Designing a minibinder against a HigB family toxin

Our target is a type II toxin-antitoxin system HigB family toxin from Dyadobacter, with this sequence: MFCSNNREFAHPLDRWYDQALKANWASFSDVKQTCNSVDSIGNALFVFNIGGNKCRLIARILFKKRTLYIRFIGTHKEYDKVNLSKL

We start from this 68-residue minibinder: QRREILFLPAFSGNRKAFEAFLETLVKHADPEDEELIAALREGAEGELAEYYSEPQRRLFKKAVERLQ

Here is the predicted structure of the unmutated complex.
């Protein structure tokens, strides 16, 4: 949990996480106002581009429950290989 | 001010990003969030553990320990 040379991911992910914790997201429109680059990919799944497209994060967002389930974290290239039907 | 609970049944595609996310999660988490702690345990040794490497499972375990 320490000793990581992940500065490329750490600061952008920390910023994203803080935004997600504090946000009052009730719809995709609200998420997009906070995170301009977010895309909806169906089944309540949303793809975030974090750190200038260095990191892709997929979350299932349950707006009424106010819960995010993180389903994937990786690079753009790793995201291209994800089997979305398994999420 | 409202809080969102982040639950982790996640498939990680990048080790460094995965570590950074767990570090961030622990930094911001409410240690009384039992649902989050249960989700982290599932990654460490539960039904979701099969999707993770042993180093990743140890990170989940450490995350649970830091929240307790």
């Amino acid at each position: 949990m320490f000793c990581s040379n992940n500065r490329e991911f750490a600061h952008p992910l920390d910023r994203w996480y803080d935004q997600a914790l504090k946000a009052n997201w009730a719809s995709f429109s609200d998420v997009k106002q906070t995170c301009n680059s977010v895309d909806s990919i169906g089944n309540a799944l949303f793809v975030f581009n974090i750190g200038g497209n260095k990191c892709r994060l997929i979350a299932r967002i349950l707006f009424k429950k106010r819960t995010l389930y993180i389903r994937f974290i990786g690079t753009h290239k790793e995201y291209d290989k994800v089997n979305l039907s398994k999420l | 001010q409202r809080r969102e609970i982040l639950f982790l049944p996640a498939f990680s595609g990048n080790r460094k990003a995965f570590e950074a996310f767990l570090e961030t999660l622990v930094k911001h988490a409410d240690p009384e969030d039992e649902e989050l702690i249960a989700a982290l345990r599932e990654g460490a040794e539960g039904e979701l553990a099969e999707y993770y490497s042993e180093p990743q499972r140890r990170l989940f375990k450490k995350a649970v320990e830091r929240l307790q």

Every structure and every effect on binding described here is predicted by computation rather than measured.

With the starting design as our reference, we begin with Lys16→Thr in the binder's first helix. The lysine rests against the target's Asn6 and Phe9, and its backbone hydrogen-bonds to Asn6. The predicted verdict on this mutant is inconsequential, so lysine stays. Threonine loses the hydrogen bond but touches both residues, which suggests that a shorter side chain suffices here.

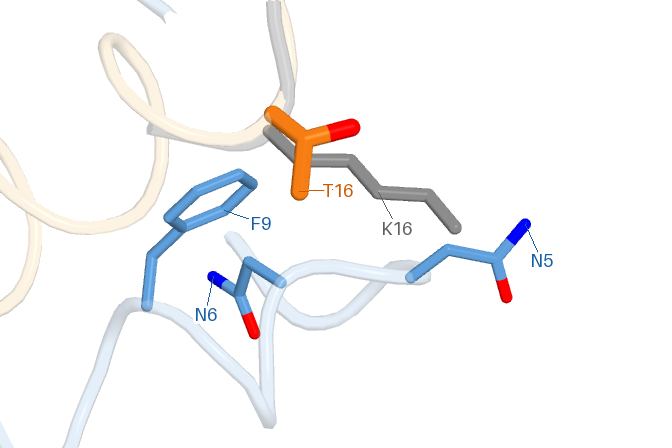
Lys16→Thr, with the old side chain in gray, the new one in orange, and target residues Asn5, Asn6 and Phe9 in blue. In every panel, a dashed line is a polar contact in that particular model; the discussion ignores those that don't recur across predictions.

Next comes Pro9→Asp, in a binder loop where proline leans on the target's Arg71. In terms of predicted binding, this is a step backward. The mutant cannot be placed reliably on the target, so we have no contacts to explain why, but an acid near an arginine evidently does not guarantee a gain.

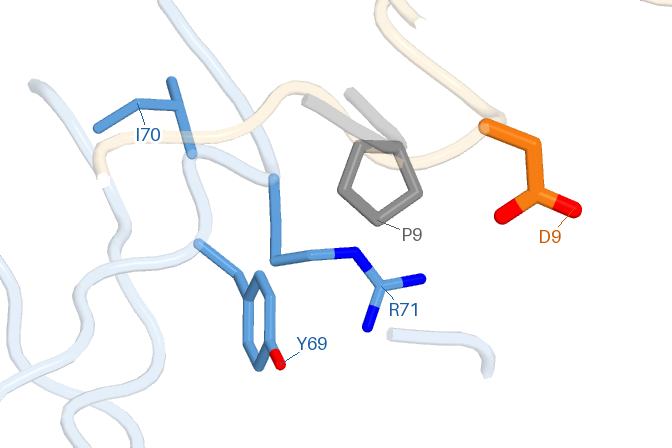
Pro9→Asp beside target residues Tyr69, Ile70 and Arg71.

Back in the first helix, His28→Asn replaces a residue that hydrogen-bonds to the target's Asp14 and lies against Tyr17, Asp18 and Leu21. The substitution is predicted to be detrimental to binding. No dependable arrangement emerges. Asparagine can form hydrogen bonds too, but it probably cannot fill the space of the histidine ring.

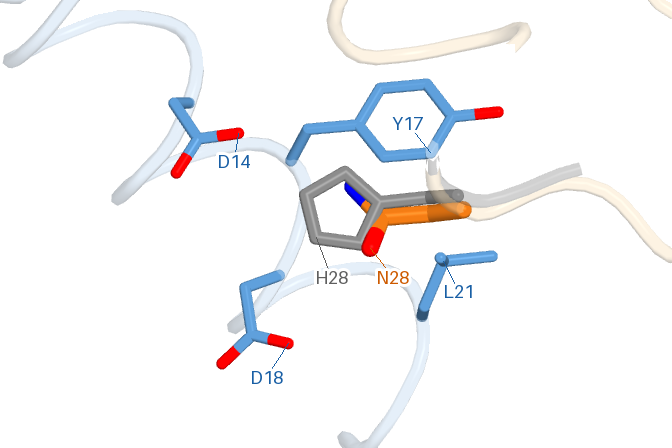
His28→Asn, laid onto the reference pose, with target residues Asp14, Tyr17, Asp18 and Leu21.

Now take Phe11→Leu together with Leu25→Gln. The loop phenylalanine only grazes the target's Arg71, Phe72 and Ile73, while the helix leucine sits against its Tyr17. Predicted binding goes down, and the mutant's placement is uncertain. A polar amide may be a poor partner for the tyrosine ring, though we cannot separate the two substitutions.

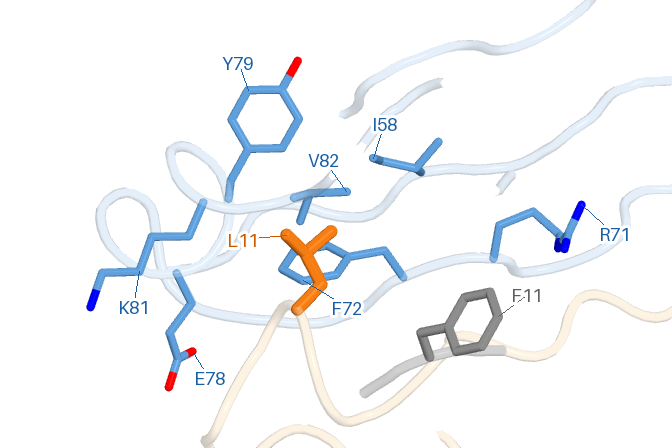
Phe11→Leu, laid onto the reference pose, with target residues including Arg71, Phe72 and Glu78.

Another pair combines Arg2→Glu, where the arginine just brushes the target's Arg66, with His28→Val, at the histidine bonded to its Asp14. The computed outcome is a loss of binding, again without a trustworthy structure. Valine offers neither a ring nor a side-chain hydrogen bond, which fits the idea that histidine matters, but the charge reversal may contribute.

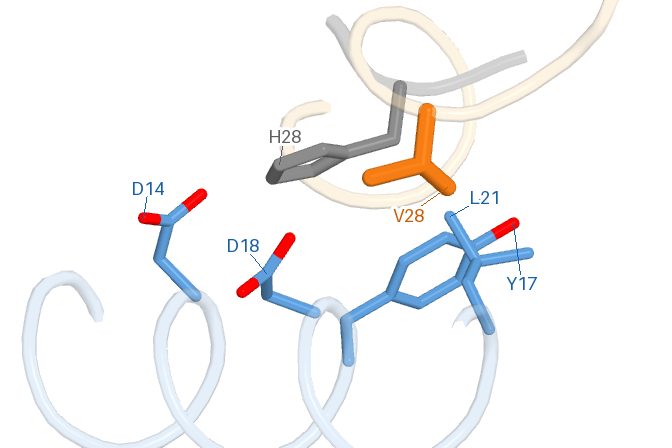
His28→Val, laid onto the reference pose, with target residues Asp14, Tyr17, Asp18 and Leu21.

Phe11→Met returns to the loop residue that skims the target's Arg71, Phe72 and Ile73. The modelled verdict is no real difference, and the starting design remains our reference. Methionine lightly touches Arg71 and Phe72, so one loosely fitting hydrophobic group seems to stand in for another.

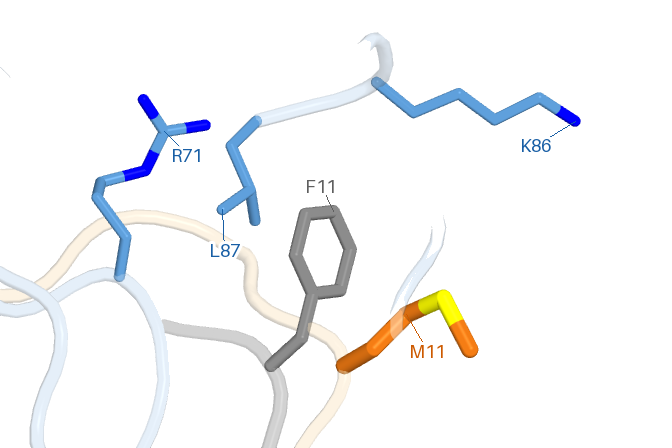
Phe11→Met with target residues Arg71, Lys86 and Leu87.

Consider Leu8→Tyr with Thr24→Val. The loop leucine hardly reaches the target's Ile70, and the helix threonine lies against its Asp14 and Tyr17. For predicted binding, this is a large improvement, and the mutant becomes the reference. Tyr8 meets the target's Tyr69 and Arg71 and makes a backbone hydrogen bond with Ile70, while Val24 adds the target's Leu13 to the old contacts. The binder's Arg3 also gains hydrogen bonds to the target's backbone. Valine trades a hydroxyl for a methyl, plausibly suiting its hydrophobic neighbors, but either substitution could be responsible.

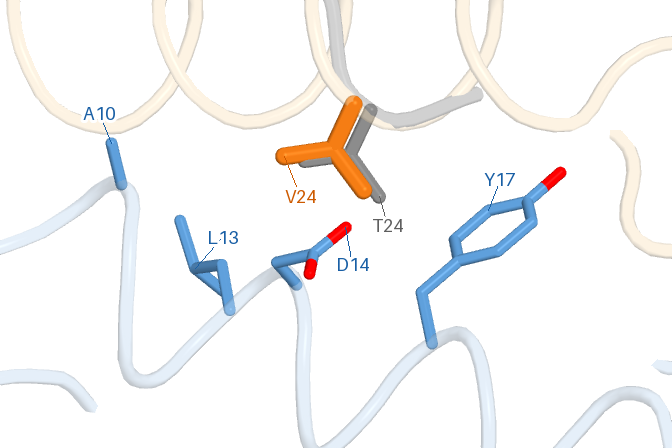
Thr24→Val among target residues Ala10, Leu13, Asp14 and Tyr17.

On this background we try Arg3→Glu and Tyr8→Pro. Arg3, in the binder's opening loop, hydrogen-bonds to the backbone of the target's Ala20, Leu21 and Ala23 and touches Trp25, Arg66 and Leu68. Tyr8 has the contacts we just met. The pair is predicted to harm binding. Glu3 forms a salt bridge with the target's Arg66 but gives up those hydrogen bonds, and Pro8 retains only the target's Arg71. The new charge pair apparently cannot repay the combined losses.

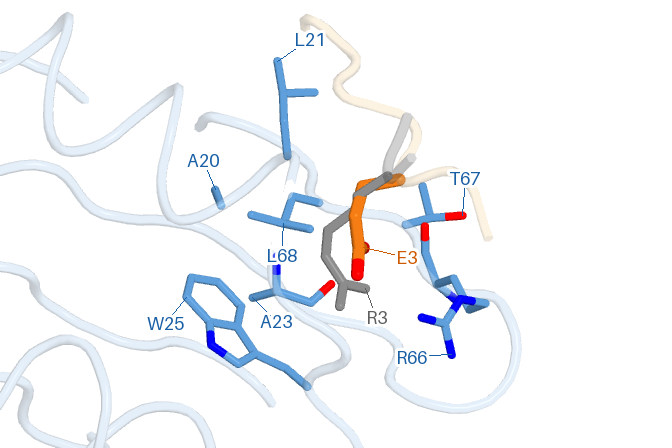
Arg3→Glu with target residues including Leu21, Ala23, Trp25 and Arg66.

Leu25→Glu changes only the helix residue resting on the target's Tyr17. Here predicted binding falls sharply, and no reliable complex is found. The likely cost is putting a charged, water-loving group where a hydrophobic one covers the aromatic ring.

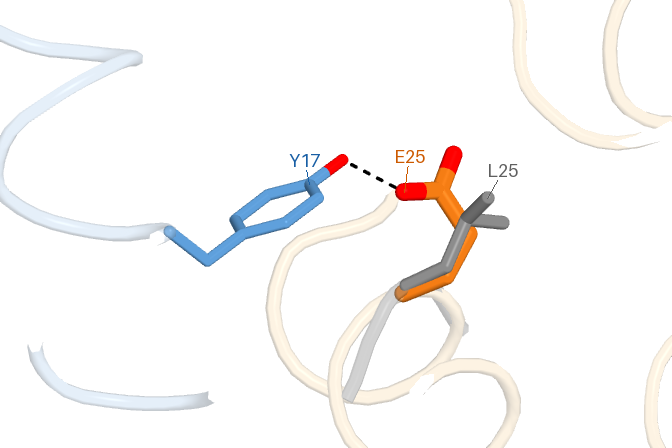
Leu25→Glu beside the target's Tyr17.

In the loop, Ala10→Leu enlarges a residue that touches the target's Arg71. The outcome is a predicted gain in binding, and we carry it forward. Leucine spans the target's Ile70, Arg71, Phe72 and Ile73. That broader, mostly hydrophobic contact probably outweighs the backbone hydrogen bond that the binder's Tyr8 loses.

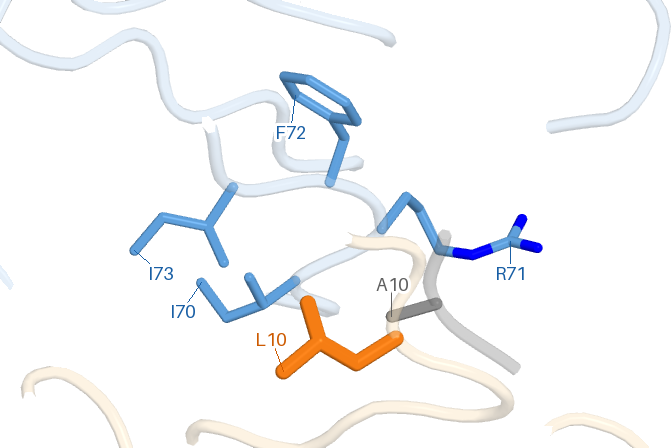
Ala10→Leu with target residues Ile70, Arg71, Phe72 and Ile73.

Glu4→Ser takes us to the binder's strand, where glutamate pairs backbone to backbone with the target's Arg66 and Leu68 and lies against Thr67. The computed verdict is detrimental. Of those contacts, serine keeps only the bond to Leu68. A small side chain may support this strand pairing less well.

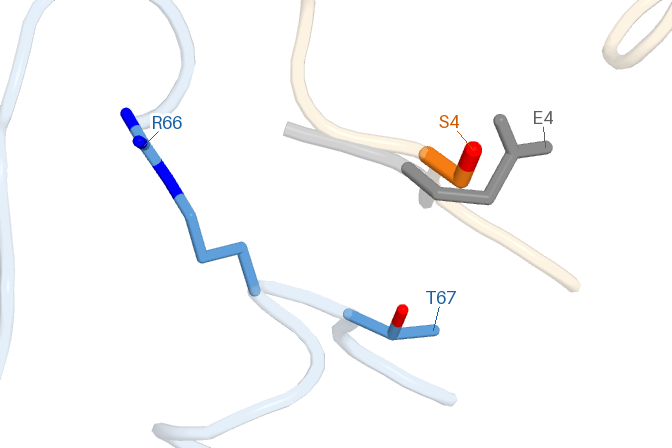
Glu4→Ser with target residues Arg66 and Thr67.

Phe21→Lys alters a helix residue nestled against the target's Tyr17, Ile70 and Ile73. In modelled binding, this is a long step backward from the reference, and the mutant finds no convincing position. Presumably this hydrophobic patch cannot accommodate a charge in place of an aromatic ring.

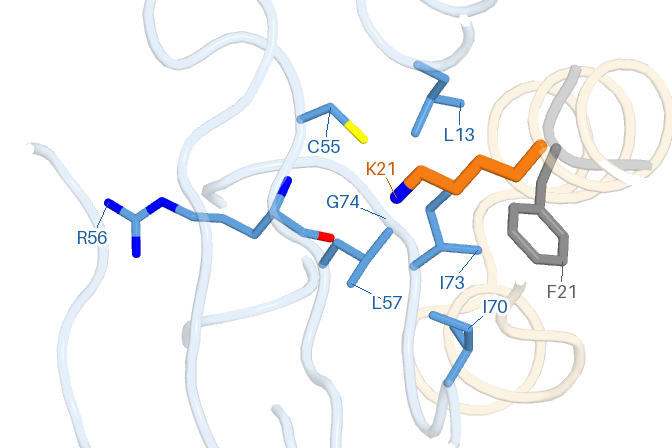
Phe21→Lys, laid onto the reference pose, with target residues including Leu13, Leu57, Ile70 and Ile73.

Pro9→Phe revisits the loop proline, whose backbone now hydrogen-bonds to the target's Arg71. Applied to this binder, it is predicted to benefit binding, and it gives us a new reference. The phenylalanine itself scarcely touches the target's Ile70 and Arg71, so its own contacts explain little. However, the binder's Phe11 now reaches the target's Phe72, and the binder's Phe21 reaches the target's Leu13 and Leu57. Perhaps the loop resettles, although the aspartate result, on an earlier background, suggests that removing proline is not enough.

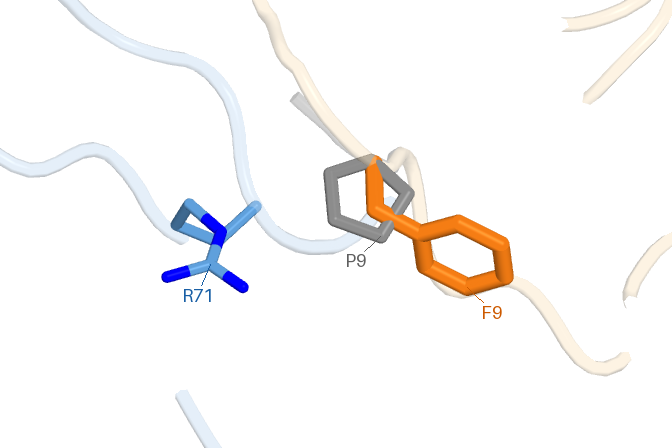
Pro9→Phe beside the target's Arg71.

Lys16→Leu and Val24→Ile come together in the first helix. The lysine touches the target's Phe9, and the valine its Ala10, Leu13, Asp14 and Tyr17. Predicted binding drops steeply. Leu16 touches the target's Asn6 instead, Ile24 keeps the same neighbors, and the binder's Arg3 and His28 lose some packing. Isoleucine may crowd a snug site, but we cannot assign blame to either substitution alone.

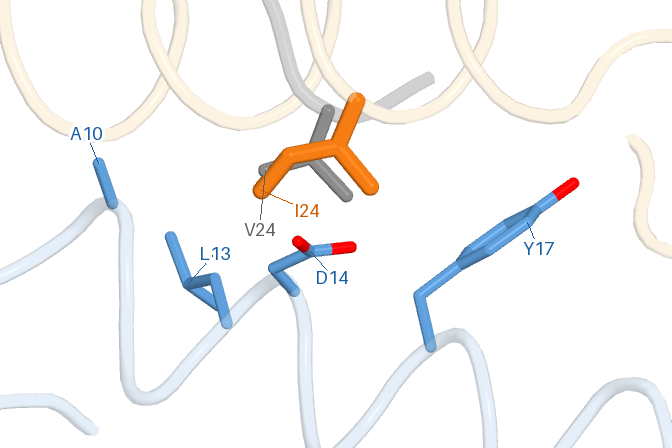
Val24→Ile among target residues Ala10, Leu13, Asp14 and Tyr17.

Glu4→Arg reverses the charge of the strand residue that pairs with the target's Arg66 and Leu68 and touches Thr67. The predicted outcome is no real change in binding, so glutamate stays. Arginine preserves all those contacts. Taken with serine, this suggests that side-chain length matters more here than charge.

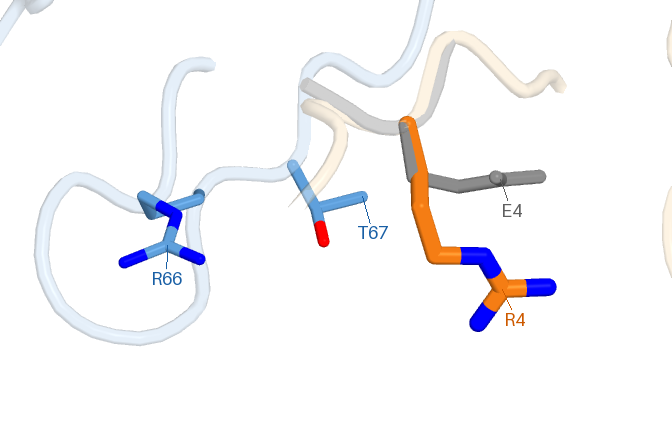
Glu4→Arg with target residues Arg66 and Thr67.

Leu25→Asn again replaces the leucine lying on the target's Tyr17. The predicted verdict is strongly detrimental, with no well-defined complex. Asparagine is uncharged, so the problem it shares with glutamate is probably the loss of hydrophobic cover for the ring.

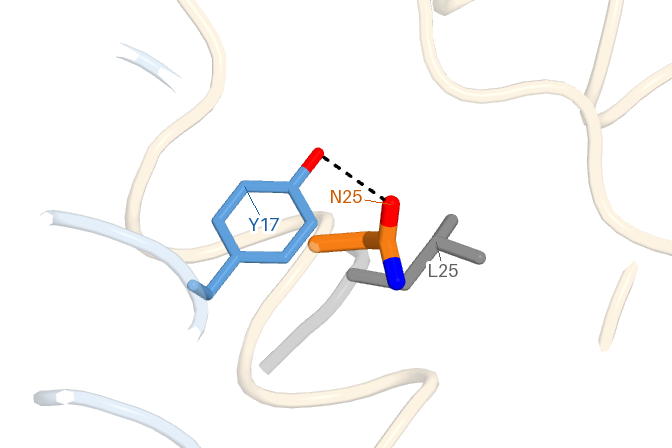
Leu25→Asn beside the target's Tyr17.

The best design overall carries Leu8→Tyr, Pro9→Phe, Ala10→Leu and Thr24→Val. It is predicted to bind far better than the start, with a confidently modelled interface. Its sequence is: QRREILFYFLFSGNRKAFEAFLEVLVKHADPEDEELIAALREGAEGELAEYYSEPQRRLFKKAVERLQ

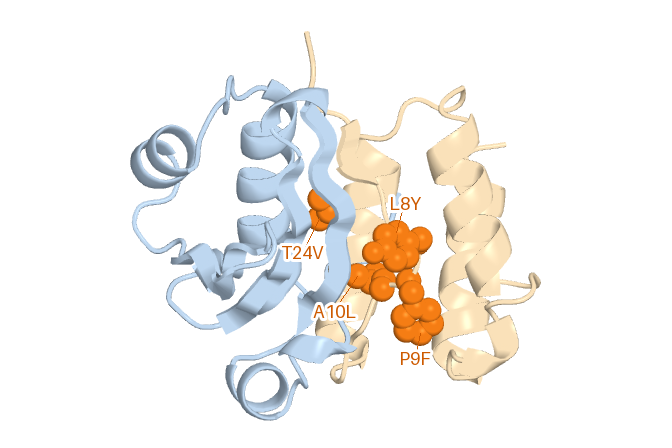
The final complex, with the target in pale blue, the binder in pale orange, and side chains that differ from the start as orange spheres.

So what does this target want? The predictions favor a binder helix with hydrophobic Phe21, Val24 and Leu25 around the target's Tyr17, while the binder's His28 and Lys27 hold the target's Asp14 through a hydrogen bond and a salt bridge. They favor a strand whose backbone pairs with the target's Arg66, Leu68 and Ile70, with a long side chain of either charge at binder position 4 and Arg3 reaching the target's backbone nearby. In the following binder loop, they favor bulky aromatic or hydrophobic residues at positions 8 to 11, notably leucine at 10.

On the binder, they argue against polar or charged residues at 25, lysine at 21, aspartate at 9, serine at 4 and smaller replacements for His28. Nor do they favor hydrophobic residues indiscriminately, since leucine at 16 combined with isoleucine at 24 is predicted to weaken binding greatly.